# A nanobody against the PilZ domain of YcgR

The target was the PilZ domain of the flagellar brake protein YcgR from Thauera aminoaromatica: QRREFYRLQVPLAHELSCLLKAEDLARKPVEVSARVIDIGAGGVAVVVPTGAAEFVIGGTLPACRLALPDGEPIELDLEVRNLNRQTQRNGTEQLRVGLRFAALPRAADTRIQRYIFK

The starting binder was a 124-residue nanobody, numbered sequentially rather than by an antibody scheme: QLQLVESGGGLVQAGGSLRLSCTASGRTNLMGWFRQGPGKEREFVASIFWTFGTPYYADSVKGRFTISRDNAKNTLYLQMNSLKSEDTAVYYCAKTTNFPSSSLVGRESTYDVWGKGTRVTVSS

Predicted structure:
Amino acid sequence: QRREFYRLQVPLAHELSCLLKAEDLARKPVEVSARVIDIGAGGVAVVVPTGAAEFVIGGTLPACRLALPDGEPIELDLEVRNLNRQTQRNGTEQLRVGLRFAALPRAADTRIQRYIFK
Amino acid sequence: QLQLVESGGGLVQAGGSLRLSCTASGRTNLMGWFRQGPGKEREFVASIFWTFGTPYYADSVKGRFTISRDNAKNTLYLQMNSLKSEDTAVYYCAKTTNFPSSSLVGRESTYDVWGKGTRVTVSS
């Protein structure tokens, strides 16, 4: 499997989260603790409740935090690449947000690669 | 099986301090404290995103109360300083494994597991 295309699916039992620093509908800062559903070398996909924040494709979310089990959360900038609205079985609306790592320091990249390929 | 067990409530004089604890079982993403005073609706006090340690407070307690957690002990704390008679209430621990935004942390409906509460009485 080619390394640059690989996306590790994150099972619920091994729950990873990402703290997103975004804005609500009124342009006020909000923080969203989002569940990571997959992770690859270039980014993560997360789910958030619909309406939790406003996301714009191409927008940058500065100083977000990604929690990996091997140490302190990684601070990183994320760029919104895609948005998919989803309805869960219980009727609850959620949003799948595809996020690209914008400027990933080498140390953070190493930790992410070790998590994905261990 | 109980998933949240509060402790630390009691009688304290105005101006005093008290520390509440809440031991959780299982995973959590958001934990918090609510309180219900005599004849009042239950109201938000404070909450914390578990993994990141980011706290949120009701305006009425900012600067006086501090929420914190100890991940190793799976325990949530509420340090209450400069207590007032208005702080008299039953204090409830609550949690969710859902992933709410910070705008929803003050809503009871955000939390799906609740403790039985611990009583705090502030005497003048």

The target site comprised strand residues Ser17 to Leu19, Val30 to Arg35, Arg65 and Ala67, together with loop residues Glu15, Leu16, Ala52 and Pro73. In the nanobody's first binding loop, Arg27 formed a salt bridge with target Glu15. Around the second, Phe49 and Phe52 met target Leu19, and Tyr56 hydrogen-bonded to target Glu31. The third placed Phe99 and Ser102 along target residues 31 to 35.

All structures and changes in binding were computational predictions, untested by experiment. Each round mutated the parent sequence, the best binder up to that point.

## Round 1

Mutating phenylalanine 49 to leucine and serine 101 to threonine was computed to be favorable, giving a new parent sequence. Leu49 kept target Leu19 but gave up Glu31 and Ser33. Thr101, with its extra methyl group, reached target Val32 as well as Ala52, and binder Pro100 gained a backbone hydrogen bond with target Ser33. A snugger third loop may have helped, although the two mutations were not separated.

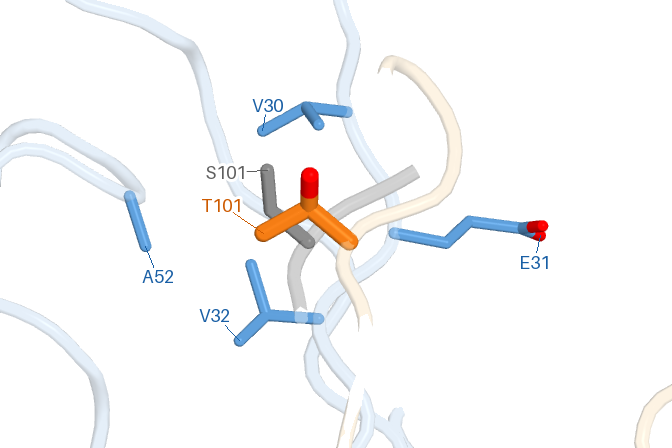
Serine 101 to threonine near target Val32 and Ala52, with the old side chain gray, the new one orange and the target blue. Here and below, any dashes link polar atoms that lie close in one sampled model; the text goes by what most predictions agree on, which may be fewer bonds.

## Round 2

With threonine 51 to histidine and phenylalanine 52 to threonine, the design ranked far worse. Phe52 had covered target Ser17, Cys18, Leu19, Arg65, Ala67 and Pro73, whereas Thr52 retained only the backbone hydrogen bond to Arg65. His51 gained a bond to the backbone of target Glu15, probably poor compensation for uncovering a largely nonpolar patch.

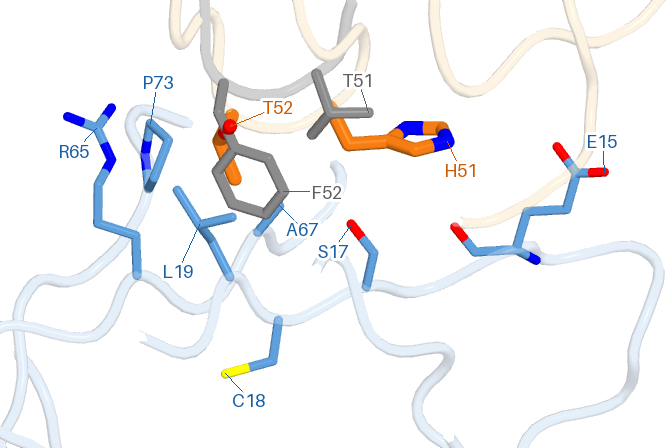
Phenylalanine 52 to threonine and threonine 51 to histidine, with target Glu15, Leu19, Arg65 and Pro73.

## Round 3

Threonine 54 to valine, phenylalanine 99 to tyrosine, proline 100 to tryptophan and threonine 101 to valine were together computed to be strongly unfavorable. The mutated residues kept most of their contacts, but binder Phe52 lost its bond to target Arg65, and Leu49 shifted from target Leu19 to Ser33. The bulky tryptophan may have disturbed the fit, though the contacts did not clearly explain so large a penalty.

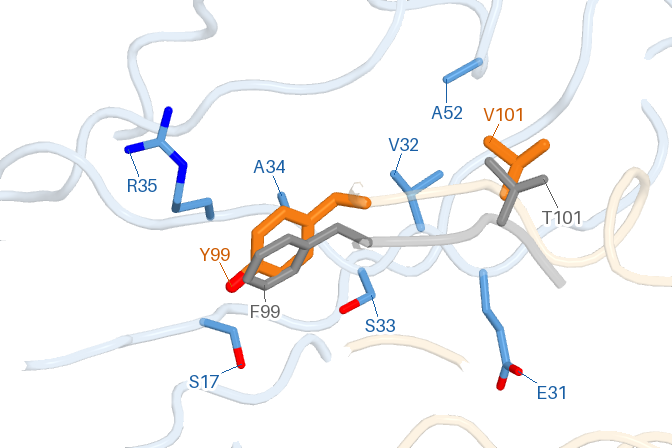
Phenylalanine 99 to tyrosine and threonine 101 to valine, beside target Glu31 to Arg35.

## Round 4

Phenylalanine 99 to tyrosine with proline 100 to valine ranked better, and both entered the parent sequence. Tyr99 lost target Glu15 but still lay against Ser17 and Ser33 to Arg35. Val100 made two backbone hydrogen bonds to target Ser33 where proline had made one. Unlike proline, valine has an amide hydrogen to donate to a neighboring strand, which may have contributed.

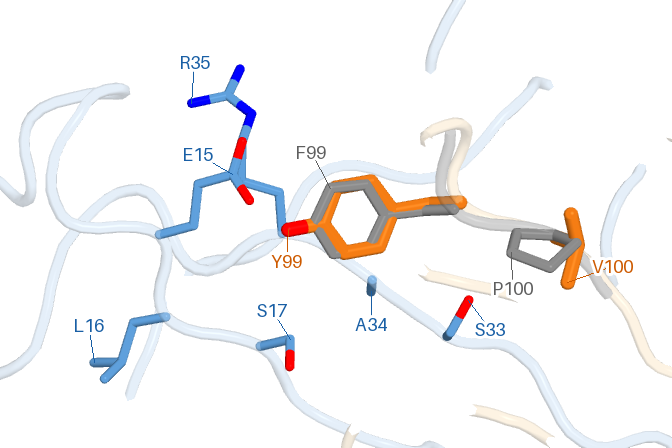
Phenylalanine 99 to tyrosine and proline 100 to valine, with target Ser17, Ser33 and Arg35.

## Round 5

This round combined threonine 54 to valine, threonine 96 to asparagine, valine 100 to proline and arginine 107 to asparagine. It ranked far worse. Position 100 lost both bonds to target Ser33, and binder Phe52 and Tyr99 withdrew from target Ser17. Disrupted backbone pairing was a likely cause, although positions 96 and 107, which had no lasting target contact, could have altered the loop's shape.

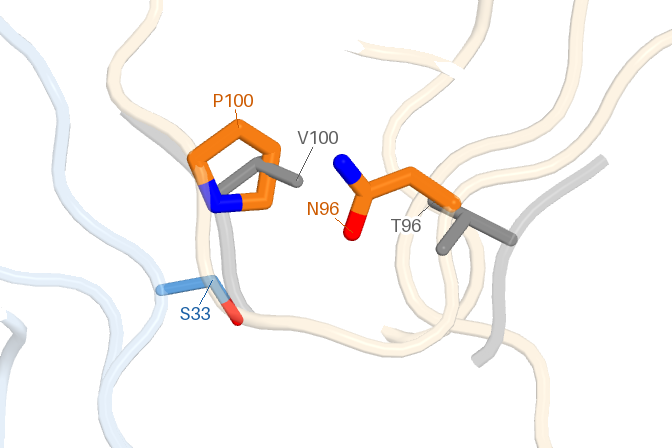
Valine 100 to proline and threonine 96 to asparagine, with target Ser33.

## Round 6

Threonine 54 to valine and threonine 97 to valine left the ranking essentially unchanged and were not retained. Position 54 only grazed the target, and position 97 had no persistent contact before or after. Binder Tyr99 gained a hydrogen bond to target Glu15, while Leu49 parted from target Leu19.

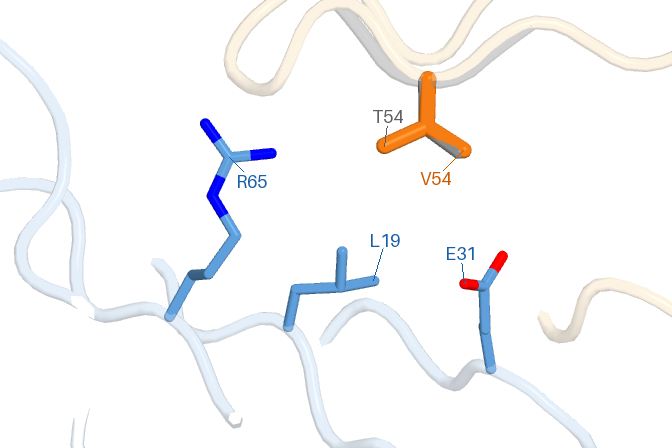
Threonine 54 to valine near target Leu19, Glu31 and Arg65.

## Round 7

The combination of leucine 49 to phenylalanine, tyrosine 99 to proline, valine 100 to leucine and threonine 101 to serine ranked worse. Pro99 scarcely reached the target strand that tyrosine had covered, Leu100 kept just one bond to target Ser33, and Ser101 lost target Val32. Binder Arg27 also lost its salt bridge. These losses apparently outweighed new contacts, including that of Phe49 with target Ser33.

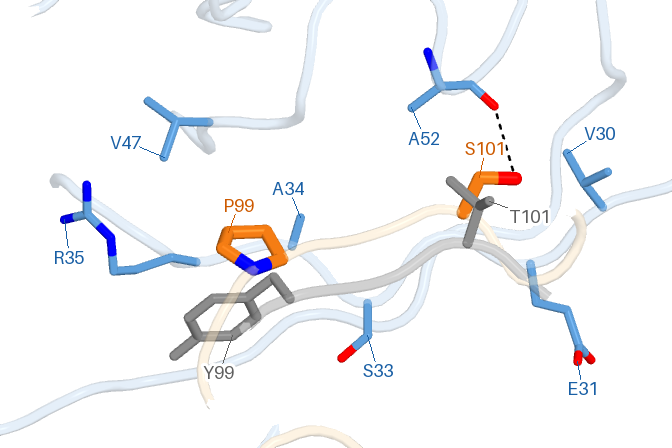
Tyrosine 99 to proline and threonine 101 to serine, with target Ser33 to Arg35 and Ala52.

## Round 8

Asparagine 98 to arginine and serine 103 to proline were computed to be about neutral, so the parent sequence stood. Arg98, like the asparagine, found no stable target partner. The nonpolar ring of Pro103 settled against target Val30, which serine had only brushed, but binder Val100 lost one bond to target Ser33.

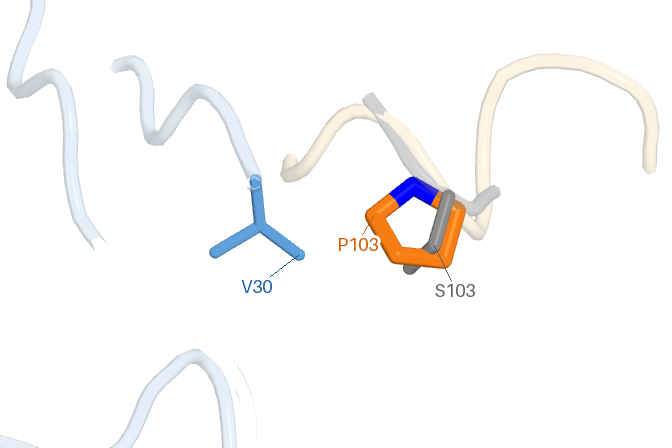
Serine 103 to proline beside target Val30.

## Round 9

Pairing threonine 54 to valine with serine 109 to aspartate made no appreciable difference to the ranking, and neither was kept. Val54 remained peripheral, and position 109 engaged nothing steadily on the target. Binder Leu49 again left target Leu19, while Asn29 and Tyr56 added contacts with target Ser33 and Glu31, respectively.

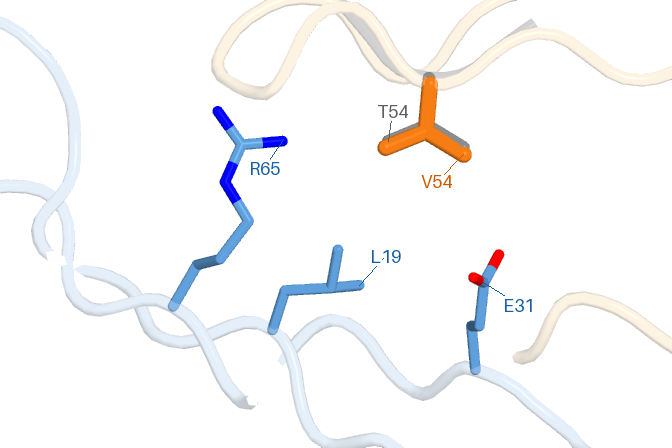
Threonine 54 to valine, shown with target Leu19, Glu31 and Arg65.

## Round 10

Phenylalanine 52 to aspartate and tyrosine 99 to threonine were computed to be highly unfavorable. Of the broad target patch under Phe52, Asp52 touched only Arg65. Thr99 found new contacts around target Val47 to Pro49 but abandoned Ser17 and Ser33, and binder Arg27 lost its salt bridge. As in round 2, a small polar residue seemed unable to replace the ring at 52, even with a charge complementary to the target's arginine.

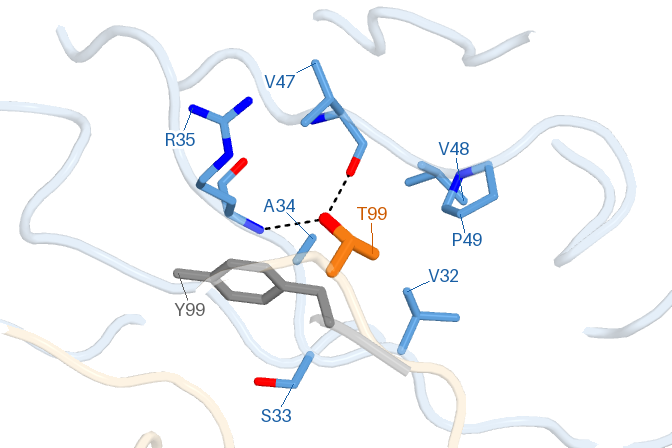
Tyrosine 99 to threonine, with target Val32 to Arg35 and Val47 to Pro49.

## Round 11

A variant carrying asparagine 29 to aspartate, leucine 49 to phenylalanine, valine 100 to leucine and serine 109 to aspartate ranked worse. Asp29 hydrogen-bonded to target Ser33 and Phe49 leaned on it, but Leu100 lost one bond there, and binder Tyr99 left target Ser17. Phe49 and Leu100 had also appeared together in round 7, so either may have fitted poorly.

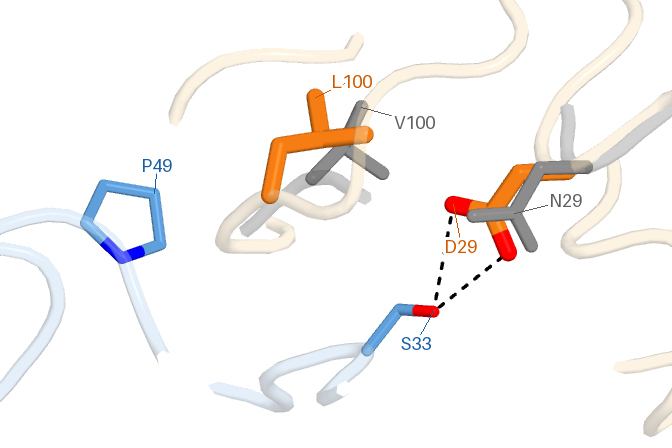
Valine 100 to leucine and asparagine 29 to aspartate, with target Ser33 and Pro49.

## Round 12

Arginine 27 to lysine with leucine 49 to glutamine was computed to be unfavorable. Lys27 preserved the salt bridge to target Glu15, whereas Gln49 hardly met target Leu19, and binder Val100 lost one bond. A polar amide may have been ill suited beside the target's leucine. The lost contacts alone were not a sufficient explanation, since each had also vanished in neutral rounds.

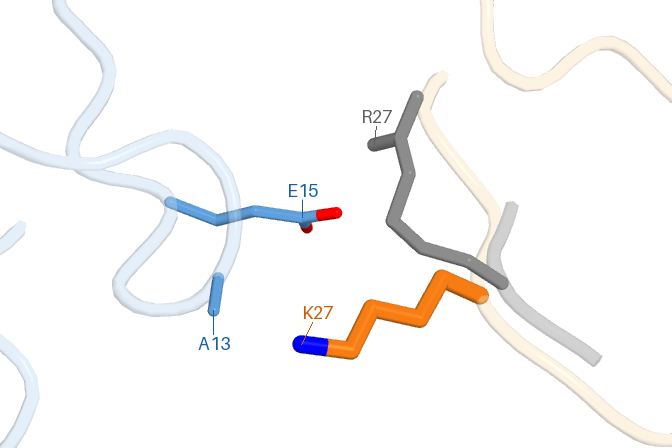
Arginine 27 to lysine near target Ala13 and Glu15.

## Round 13

Valine 100 to isoleucine and serine 103 to proline ranked about level with the parent sequence, which was retained. Isoleucine, branched at the beta carbon like valine and similarly suited to an extended backbone, preserved both bonds to target Ser33. Pro103 again rested on target Val30 without evident benefit.

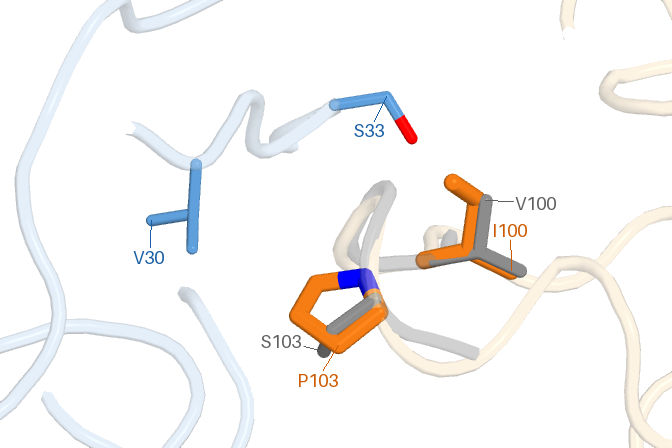
Valine 100 to isoleucine and serine 103 to proline, with target Val30 and Ser33.

## Round 14

Asparagine 29 to lysine, threonine 54 to valine, threonine 97 to valine and serine 103 to proline together ranked better and were adopted. Asn29 had only skimmed target Ser33, but Lys29 joined Arg27 in forming salt bridges with target Glu15. Pro103 met target Val30, and binder Tyr99 exchanged packing against target Ser17 for a hydrogen bond. Binder Leu49 lost target Leu19, and Val100 lost one bond. Because the other three mutations had appeared in neutral variants, the added charge pair was the likeliest contributor, though it was never tested alone.

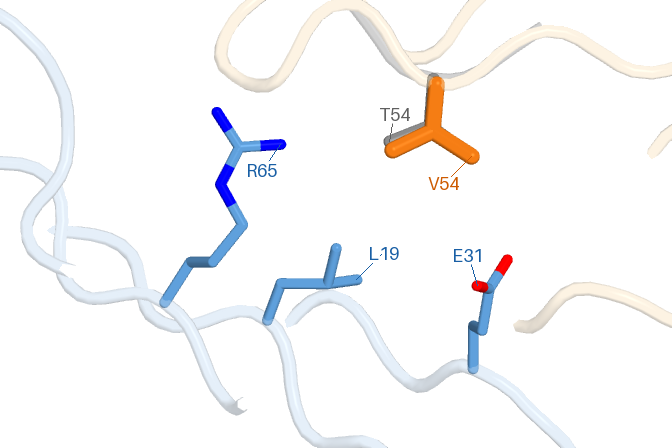
Threonine 54 to valine alongside target Leu19, Glu31 and Arg65.

## What the target favored

The round 14 design was the best overall and ranked far better than the start, with a confidently predicted interface. It carried Lys29, Leu49, Val54, Val97, Tyr99, Val100, Thr101 and Pro103: QLQLVESGGGLVQAGGSLRLSCTASGRTKLMGWFRQGPGKEREFVASILWTFGVPYYADSVKGRFTISRDNAKNTLYLQMNSLKSEDTAVYYCAKTVNYVTSPLVGRESTYDVWGKGTRVTVSS

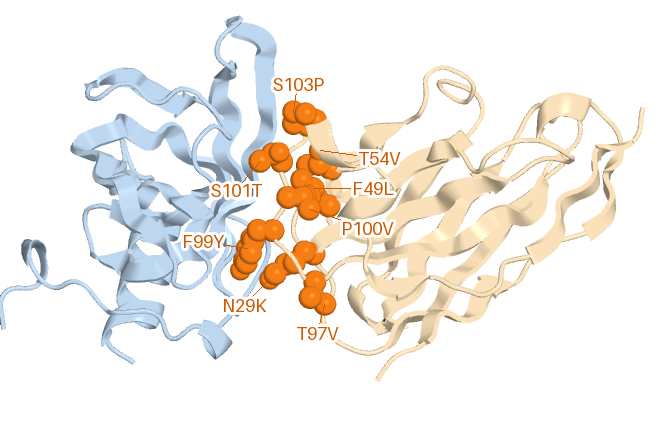
The final complex, with the target pale blue, the binder pale orange and side chains that differ from the start as orange spheres.

The predictions favored two aromatic anchors on the binder: Phe52 over the target patch around Leu19, Ala67 and Pro73, and Tyr99 along target Ser33 to Arg35. They also favored backbone pairing of binder positions 100 and 102 with target Ser33 and Glu31, with valine or isoleucine at 100 and threonine at 101 against target Val32. Positive side chains at 27 and 29 complemented target Glu15, while Tyr56 hydrogen-bonded to target Glu31.

The predictions disfavored designs with small polar residues at 52, proline or threonine at 99, proline, leucine or tryptophan at 100, and phenylalanine or glutamine at 49. Each was judged alongside other mutations, but the recurring pattern was that extra hydrogen bonds elsewhere did not make up for a lost aromatic anchor.